Engineer: The target is SCAN domain-containing protein 3 from Nosematidae, possibly just one domain: MVNGCEICQSRRALVTSPIIRPIIAIHQRERYIVDLVDFRYYSDVNGGFKWMLVMVDFFSKYMWTVPLKEKSASAVVPAIRTIFMTFGPSFLLHSDNGREFCNELMTLMLDEFQVRHVKDRARSP

The starting design is a 63-residue minibinder: QIIIFEVKLDGSEEEREKLKKELIEEIKSKKPPSPIAFLETFTLLAALFPKDEFKKLPKKLPQ

A model of the two together, with the target as the first chain:
């Protein structure tokens, strides 16, 4: 289930499509940046989803999102694992130091894919 | 079940800002046509925020 582009095409009327890129493999998949976006305010109109995991390939600017019903390792880790299985892992995963990213489930999953975890300093949420 | 949206936007900064304003209004003002459409609108909006190597994605979209 790696598709949502049908409605993305209708929303992209102001930007060119398809995305055209040279095939240059330098620096792609070097670093994914991941975070959670809080949209609990809208959960009653979106099917009950309260958080959105957002992951971006820093070099290529490709982005993936996964709506989540909770902010937890048990929700976040499988979502990231599915992106890795579907699109390929990065060498580095860059996140903040939130517990949803910094936990044993994440460590075990990142070791499975040989991904190095890079964490920011703590900042207020 | 894990739903993944994949997106990359193109266009000038002015076109991106216009789209951003339209998506914010759509989120704030009305019921979406469907829950999936809402999630796609959020995904498009998230893609319009700046991303730098050491900056975080926005923690919360505008309400």
């Amino acid at each position: 289930m790696v598709n949502g582009c049908e409605i993305c095409q209708s929303r992209r009327a102001l930007v060119t499509s398809p995305i055209i890129r040279p095939i240059i493999a330098i620096h792609q998949r070097e670093r994914y940046i991941v975070d959670l976006v809080d949209f609990r305010y809208y959960s009653d109109v979106n099917g009950g989803f309260k958080w959105m995991l957002v992951m971006v390939d820093f070099f290529s600017k490709y982005m993936w999102t996964v709506p989540l019903k909770e902010k937890s390792a048990s929700a976040v880790v499988p979502a990231i694992r599915t992106i890795f299985m579907t699109f390929g892992p990065s060498f580095l995963l860059h996140s903040d130091n939130g517990r949803e990213f910094c936990n044993e489930l994440m460590t075990l999953m990142l070791d499975e894919f040989q991904v190095r975890h890079v964490k920011d300093r703590a900042r207020s949420p | 079940q894990i739903i993944i949206f994949e997106v990359k936007l193109d266009g000038s900064e002015e076109e991106r800002e216009k789209l951003k304003k339209e998506l914010i209004e759509e989120i704030k003002s009305k019921k979406p046509p469907s829950p999936i459409a809402f999630l796609e609108t959020f995904t498009l909006l998230a893609a319009l925020f700046p991303k730098d190597e050491f900056k975080k994605l926005p923690k919360k979209l505008p309400q």

How does it sit?

Analyst: Its strand pairs with the target backbone, binder F5 with target T65 and binder V7 with target M63. Binder I4 rests among target W64, I83 and F87, while the second helix lies against target F39, Y42 and N46. All structures and mutation effects here are inferred from predictions, not measured.

Engineer: Claim: the D10E, A37V, F38L, F42W variant and the starting design bind about equally. True or false?

Analyst: False; it is predicted to bind worse. In the second helix, the larger W42 adds target V37, but the smaller L38 gives up target V45 and N46, and the pose shifts. Positions 10 and 37 make little contact. No single mutation can be blamed.

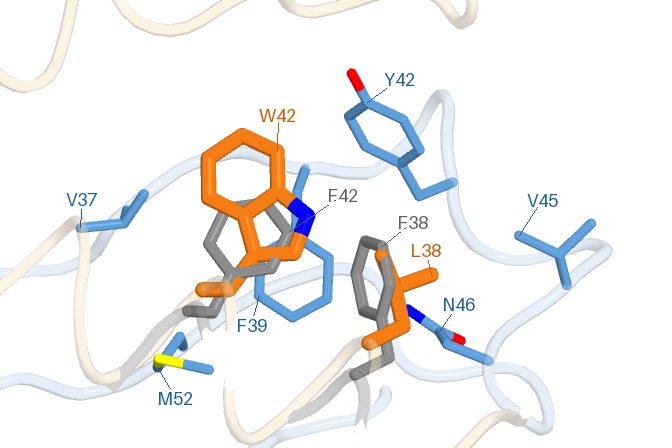
F42W and F38L, with old side chains gray, new ones orange, and target residues including F39, Y42 and V45 blue. Each close-up shows one of several predicted models, with close polar atoms joined by dashes; only those that persist from model to model count as bonds in the text.

Engineer: Sort F5V, P35V and K56R together: stronger binder, weaker binder, or no change.

Analyst: Far weaker, by prediction, with no reliable placement on the target. Binder F5 had leaned on target P67 and binder P35 on target N46, while K56 had no lasting partner. Losing those rings may matter, but the mutations aren't separated.

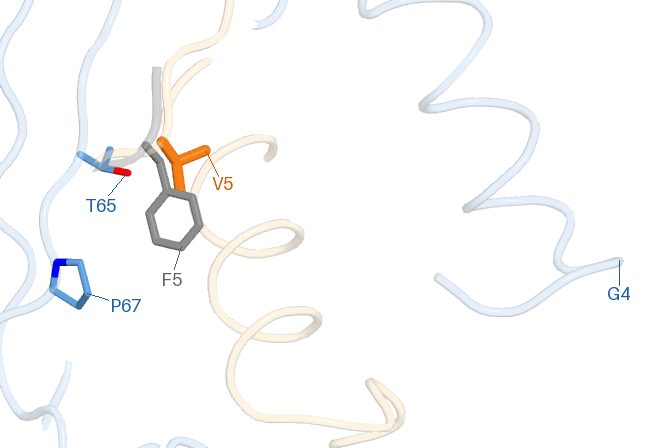
F5V beside target T65 and P67.

Engineer: Rate P62A as positive, negative, or null for affinity.

Analyst: Strongly positive in the prediction, and it becomes the running best. At the end of the third helix, proline only grazed target Y42. Alanine nestles against target Y41 and Y42 and hydrogen-bonds to the latter through its backbone. Binder F54 also gains target V37 and F39, so removing proline's constraint may let this helix settle.

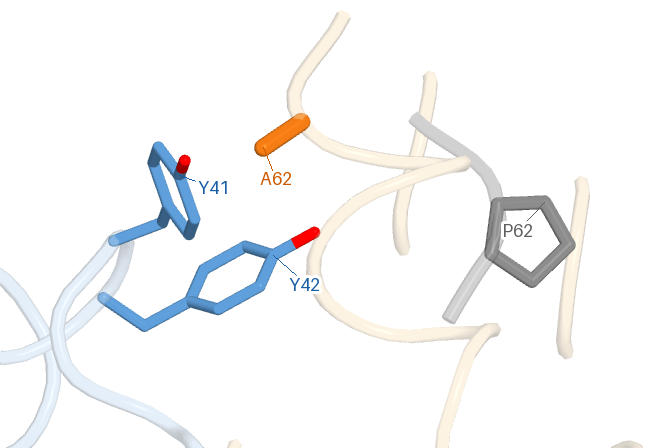
P62A beside target Y41 and Y42, with the old binder laid onto the new pose.

Engineer: Claim: the L61P variant and the running best bind about equally. True or false?

Analyst: False; modelled binding is far worse. Position 61 trades a faint touch on target Y42 for target Y41, but binder F54 loses target F39 and binder K55 loses packing against target D35. Proline, lacking a backbone hydrogen-bond donor, plausibly distorts the third helix.

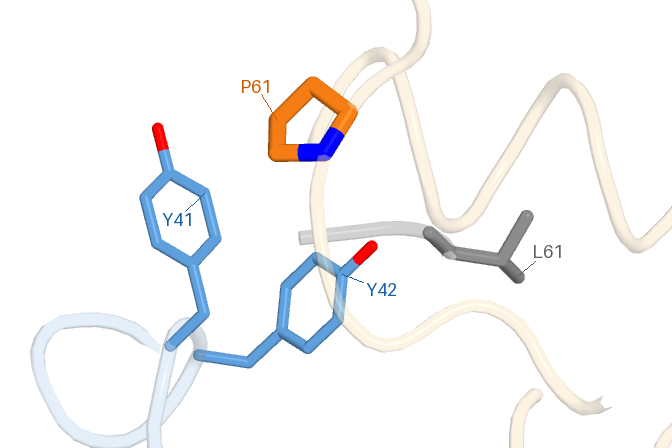
L61P beside target Y41 and Y42, with the old binder overlaid on the new pose.

Engineer: Does F5K give a stronger binder, a weaker one, or no change?

Analyst: A weaker one, as computed. The strand keeps its backbone bond to target T65, but lysine leaves target P67 for target V15. A flat, nonpolar ring probably suits that proline better than a flexible, charged chain.

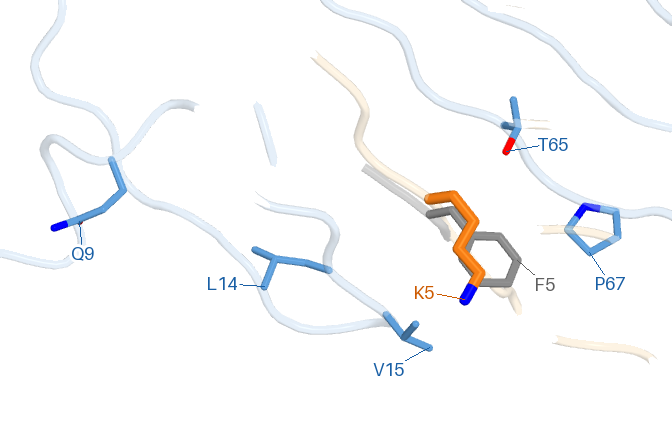
F5K with target V15, T65 and P67.

Engineer: Rate E6K, V7M, I36L and L39K together for affinity.

Analyst: Predicted to be strongly negative, with no dependable pose. Binder E6 had hydrogen-bonded to target Y62, V7 had paired with target M63, and I36 had no regular contact. Binder L39 had sat against target F49 and P67, where burying a charge could be costly, though this trial doesn't isolate that.

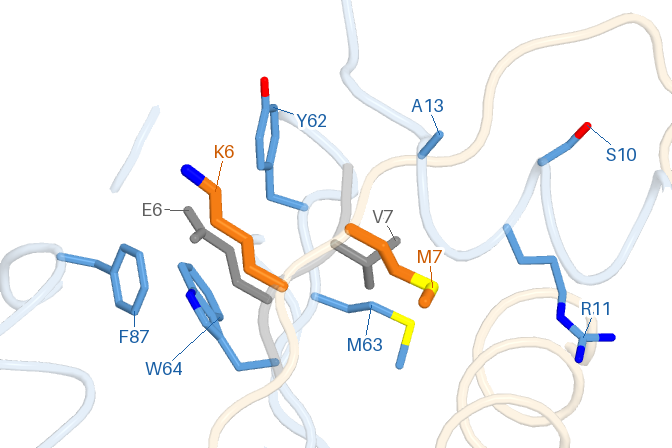
E6K and V7M near target Y62, M63, W64 and F87.

Engineer: True or false: D10P leaves binding about the same.

Analyst: False; predicted binding is worse. Neither residue at this loop position holds the target, yet binder V7 loses its backbone bond to target M63, and binder K8 leaves target Y62. A stiffer loop may tug the adjoining strand out of place.

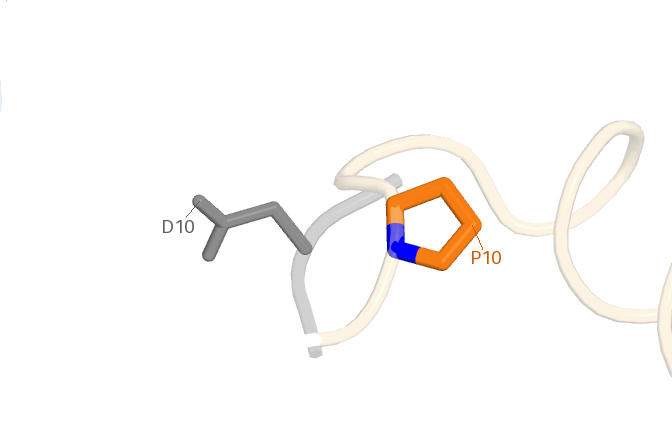
D10P, with the old binder overlaid on the new pose and no target residue close enough to draw.

Engineer: Sort I2V, F42K and A47T: stronger, weaker, or unchanged?

Analyst: Far weaker in the model, which cannot place the binder with confidence. Binder I2 had touched target P78 and A79, binder F42 target F39 and Y42, and binder A47 target M63. Each mutation shrinks a nonpolar side chain or adds polarity, so any could contribute.

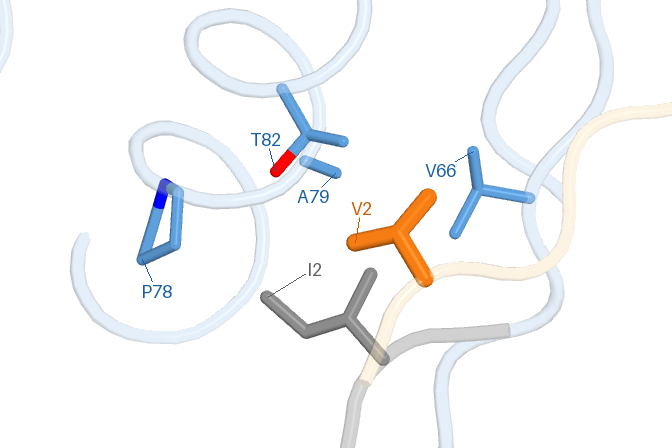
I2V near target P78, A79 and T82.

Engineer: Are D10E, K18A and P58V together positive, negative, or null?

Analyst: Positive for expected affinity, and all three join the running best. Binder V58 keeps proline's contacts with target V37, F39 and Y42, while positions 10 and 18 stay unengaged. Binder K51 now reaches target D35, and binder K55 moves its packing to target V37. Removing another proline may ease the third helix, but credit belongs to the set.

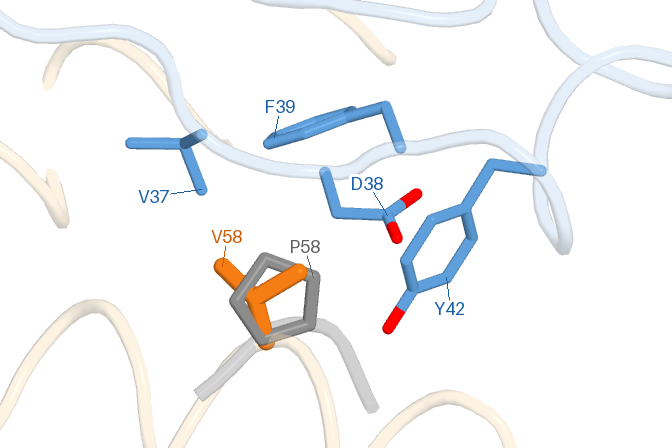
P58V against target V37, F39 and Y42.

Engineer: Claim: the E6V, L23M, A47M variant matches the running best.

Analyst: False; it is modelled to bind worse. Binder V6 keeps the packing against target Y62, W64 and F87 but loses glutamate's hydrogen bond to the tyrosine. Position 23 loses a slight touch on target R11, and binder M47 still meets target M63. The lost bond or the extra bulk might be responsible.

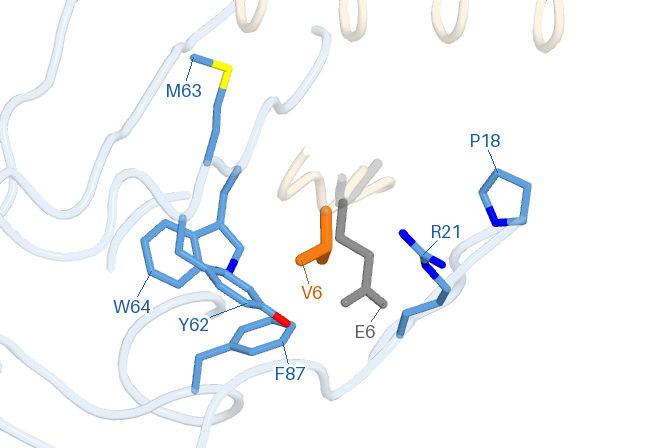
E6V near target Y62, W64 and F87.

Engineer: Which bin for E10D, V58P and A62P: stronger, weaker, or no change?

Analyst: Far weaker, the prediction says. Position 10 still has no partner, but with both prolines restored, positions 58 and 62 lose their backbone bonds to target Y42 and most of their packing. Binder K51 also loses its salt bridge to target D35. This fits the idea that prolines unseat the third helix.

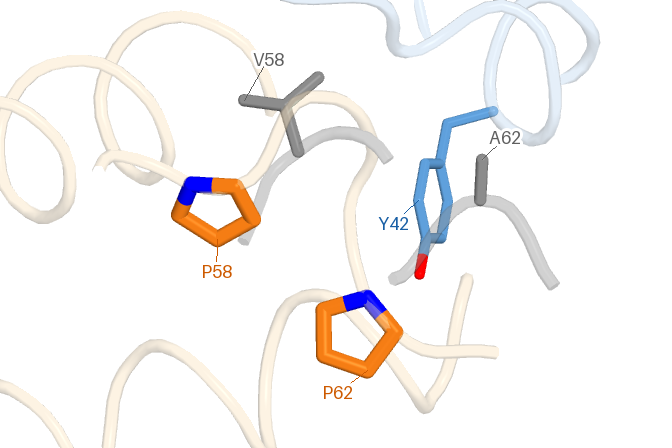
V58P and A62P beside target Y42, with the old binder overlaid on the new pose.

Engineer: Rate F54M for affinity.

Analyst: Negative, as predicted. Phenylalanine in the third helix covered target V37 and F39, whereas methionine merely brushes target V37 and M52. The broad, rigid ring seems to fill this hydrophobic patch better.

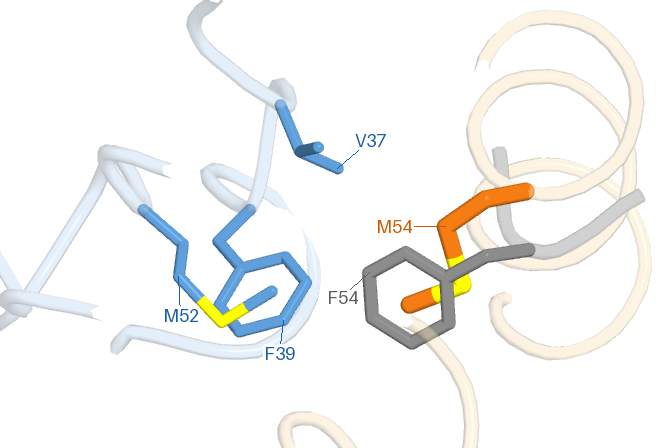
F54M with target V37, F39 and M52.

Engineer: True or false: E6A, L39R, E40R and K55I leave binding about equal.

Analyst: False; computed binding is far worse. Binder R39 adds hydrogen bonds to target N46, but A6 loses the bond to target Y62 and contact with target W64, and I55 forfeits the salt bridge to target D35. Binder R40 finds no partner. New hydrogen bonds need not mean a net gain.

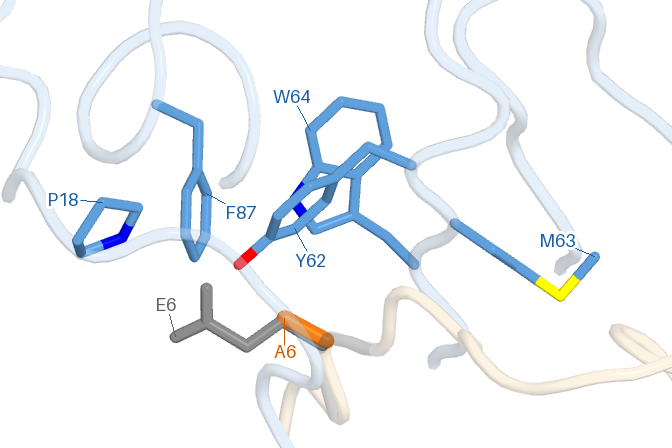
E6A near target Y62, W64 and F87.

Engineer: Sort E10D, E40D and K55A: stronger, weaker, or no change.

Analyst: No real change in predicted binding, so the running best stays. Position 10 remains free, binder D40 meets target R11, and A55 drops the salt bridge to target D35. Either that bridge matters little or the new contact offsets it.

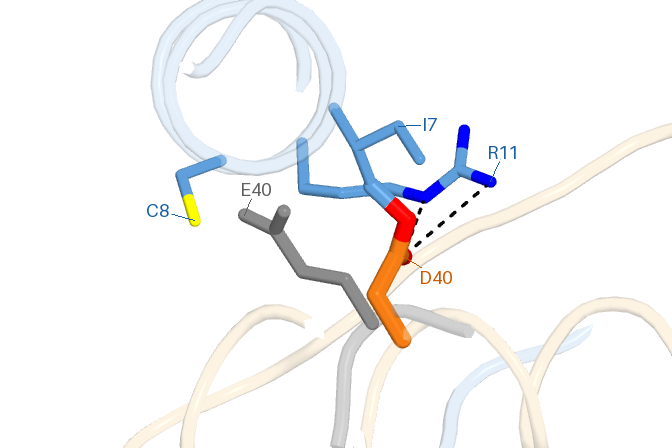
E40D near target I7, C8 and R11.

Engineer: Is E10T positive, negative, or null?

Analyst: Most likely null for modelled affinity, and it isn't kept. Neither side chain engages the target, suggesting this loop position accepts different polar residues.

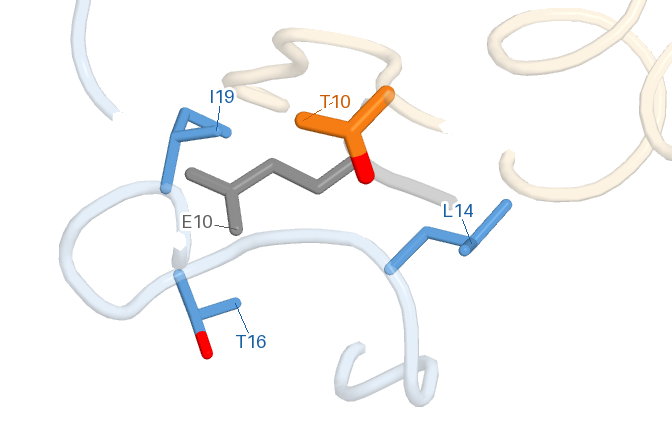
E10T with target L14, T16 and I19.

Engineer: Claim: the Q1S, E6P, F42M, K51M variant and the running best bind about equally.

Analyst: False; it is predicted to bind better and becomes the running best. Binder P6 rests on target Y62 and F87 without glutamate's hydrogen bond, so that bond appears dispensable. Binder M42 keeps target F39 and Y42, while M51 loses the salt bridge to target D35 but adds target V54. Binder S1 stays free. Better nonpolar fit may explain the combined gain.

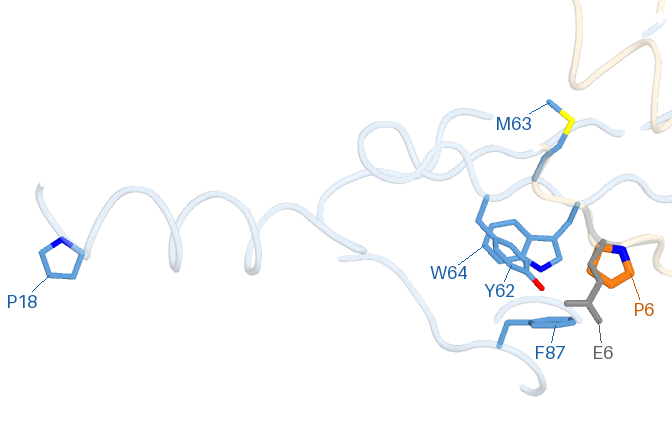
E6P near target Y62, W64 and F87.

Engineer: Sort K21R: stronger, weaker, or no change.

Analyst: Essentially no change is predicted, and it isn't carried forward. Both residues are positively charged, and neither holds the target from this first-helix position. A salt bridge appears between binder E26 and target R11 without evident benefit.

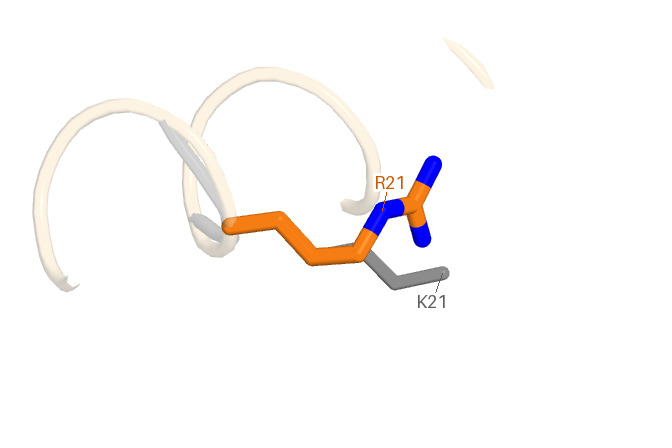
K21R, with the old binder overlaid on the new pose and no target residue close enough to draw.

Engineer: Rate I2T, V7Y, K8Y and T43Q for affinity.

Analyst: Strongly negative, by prediction. Binder T2 leaves target P78, A79 and T82, and the tyrosines move from target M63 and Y62 toward target I20, R21 and I23. Binder Q43 still hydrogen-bonds to target T65, but F5 no longer does. The bulky rings may displace the strand, though no mutation is isolated.

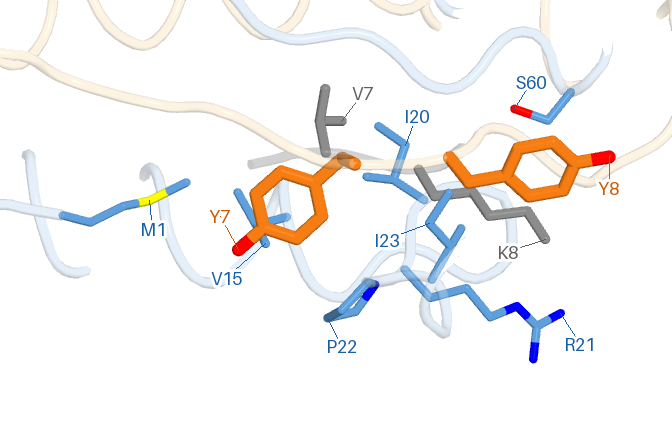
V7Y and K8Y near target I20, R21 and I23, with the old binder overlaid on the new pose.

Engineer: Which design is best overall?

Analyst: The one carrying Q1S, E6P, D10E, K18A, F42M, K51M, P58V and P62A, which has a confidently modelled interface and is predicted to bind far better than the start: SIIIFPVKLEGSEEEREALKKELIEEIKSKKPPSPIAFLETMTLLAALFPMDEFKKLVKKLAQ

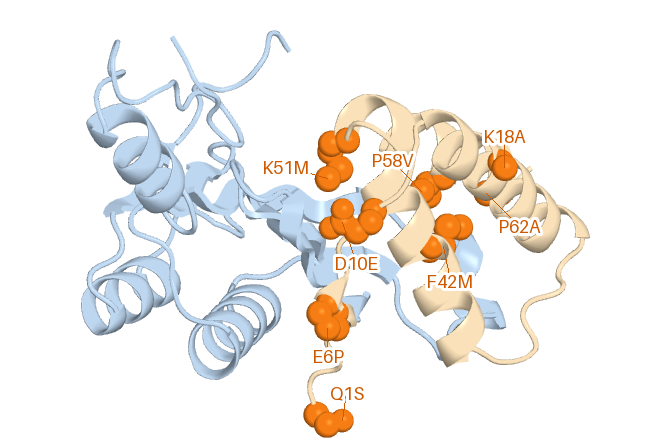
The final complex, target pale blue and binder pale orange, with side chains that differ from the start as orange spheres.

Engineer: What does this target want from a binder?

Analyst: The predictions favor a strand paired with target M63 and T65, with an aromatic ring at binder position 5 and nonpolar side chains at 2, 4 and 7. In the second helix, they favor hydrophobic residues at 39, against target F49 and P67, and at 42, against target F39 and Y42. The third helix does best with phenylalanine at 54 over target V37 and F39, and compact residues at 58 and 62 whose backbones bond to target Y42.

They disfavor proline at binder positions 10, 61 and 62, although it fits at 6, and lysine at 5. Positive charge at 39 or 42 and tyrosines at 7 and 8 also look worth avoiding, though that evidence comes only from combined mutations.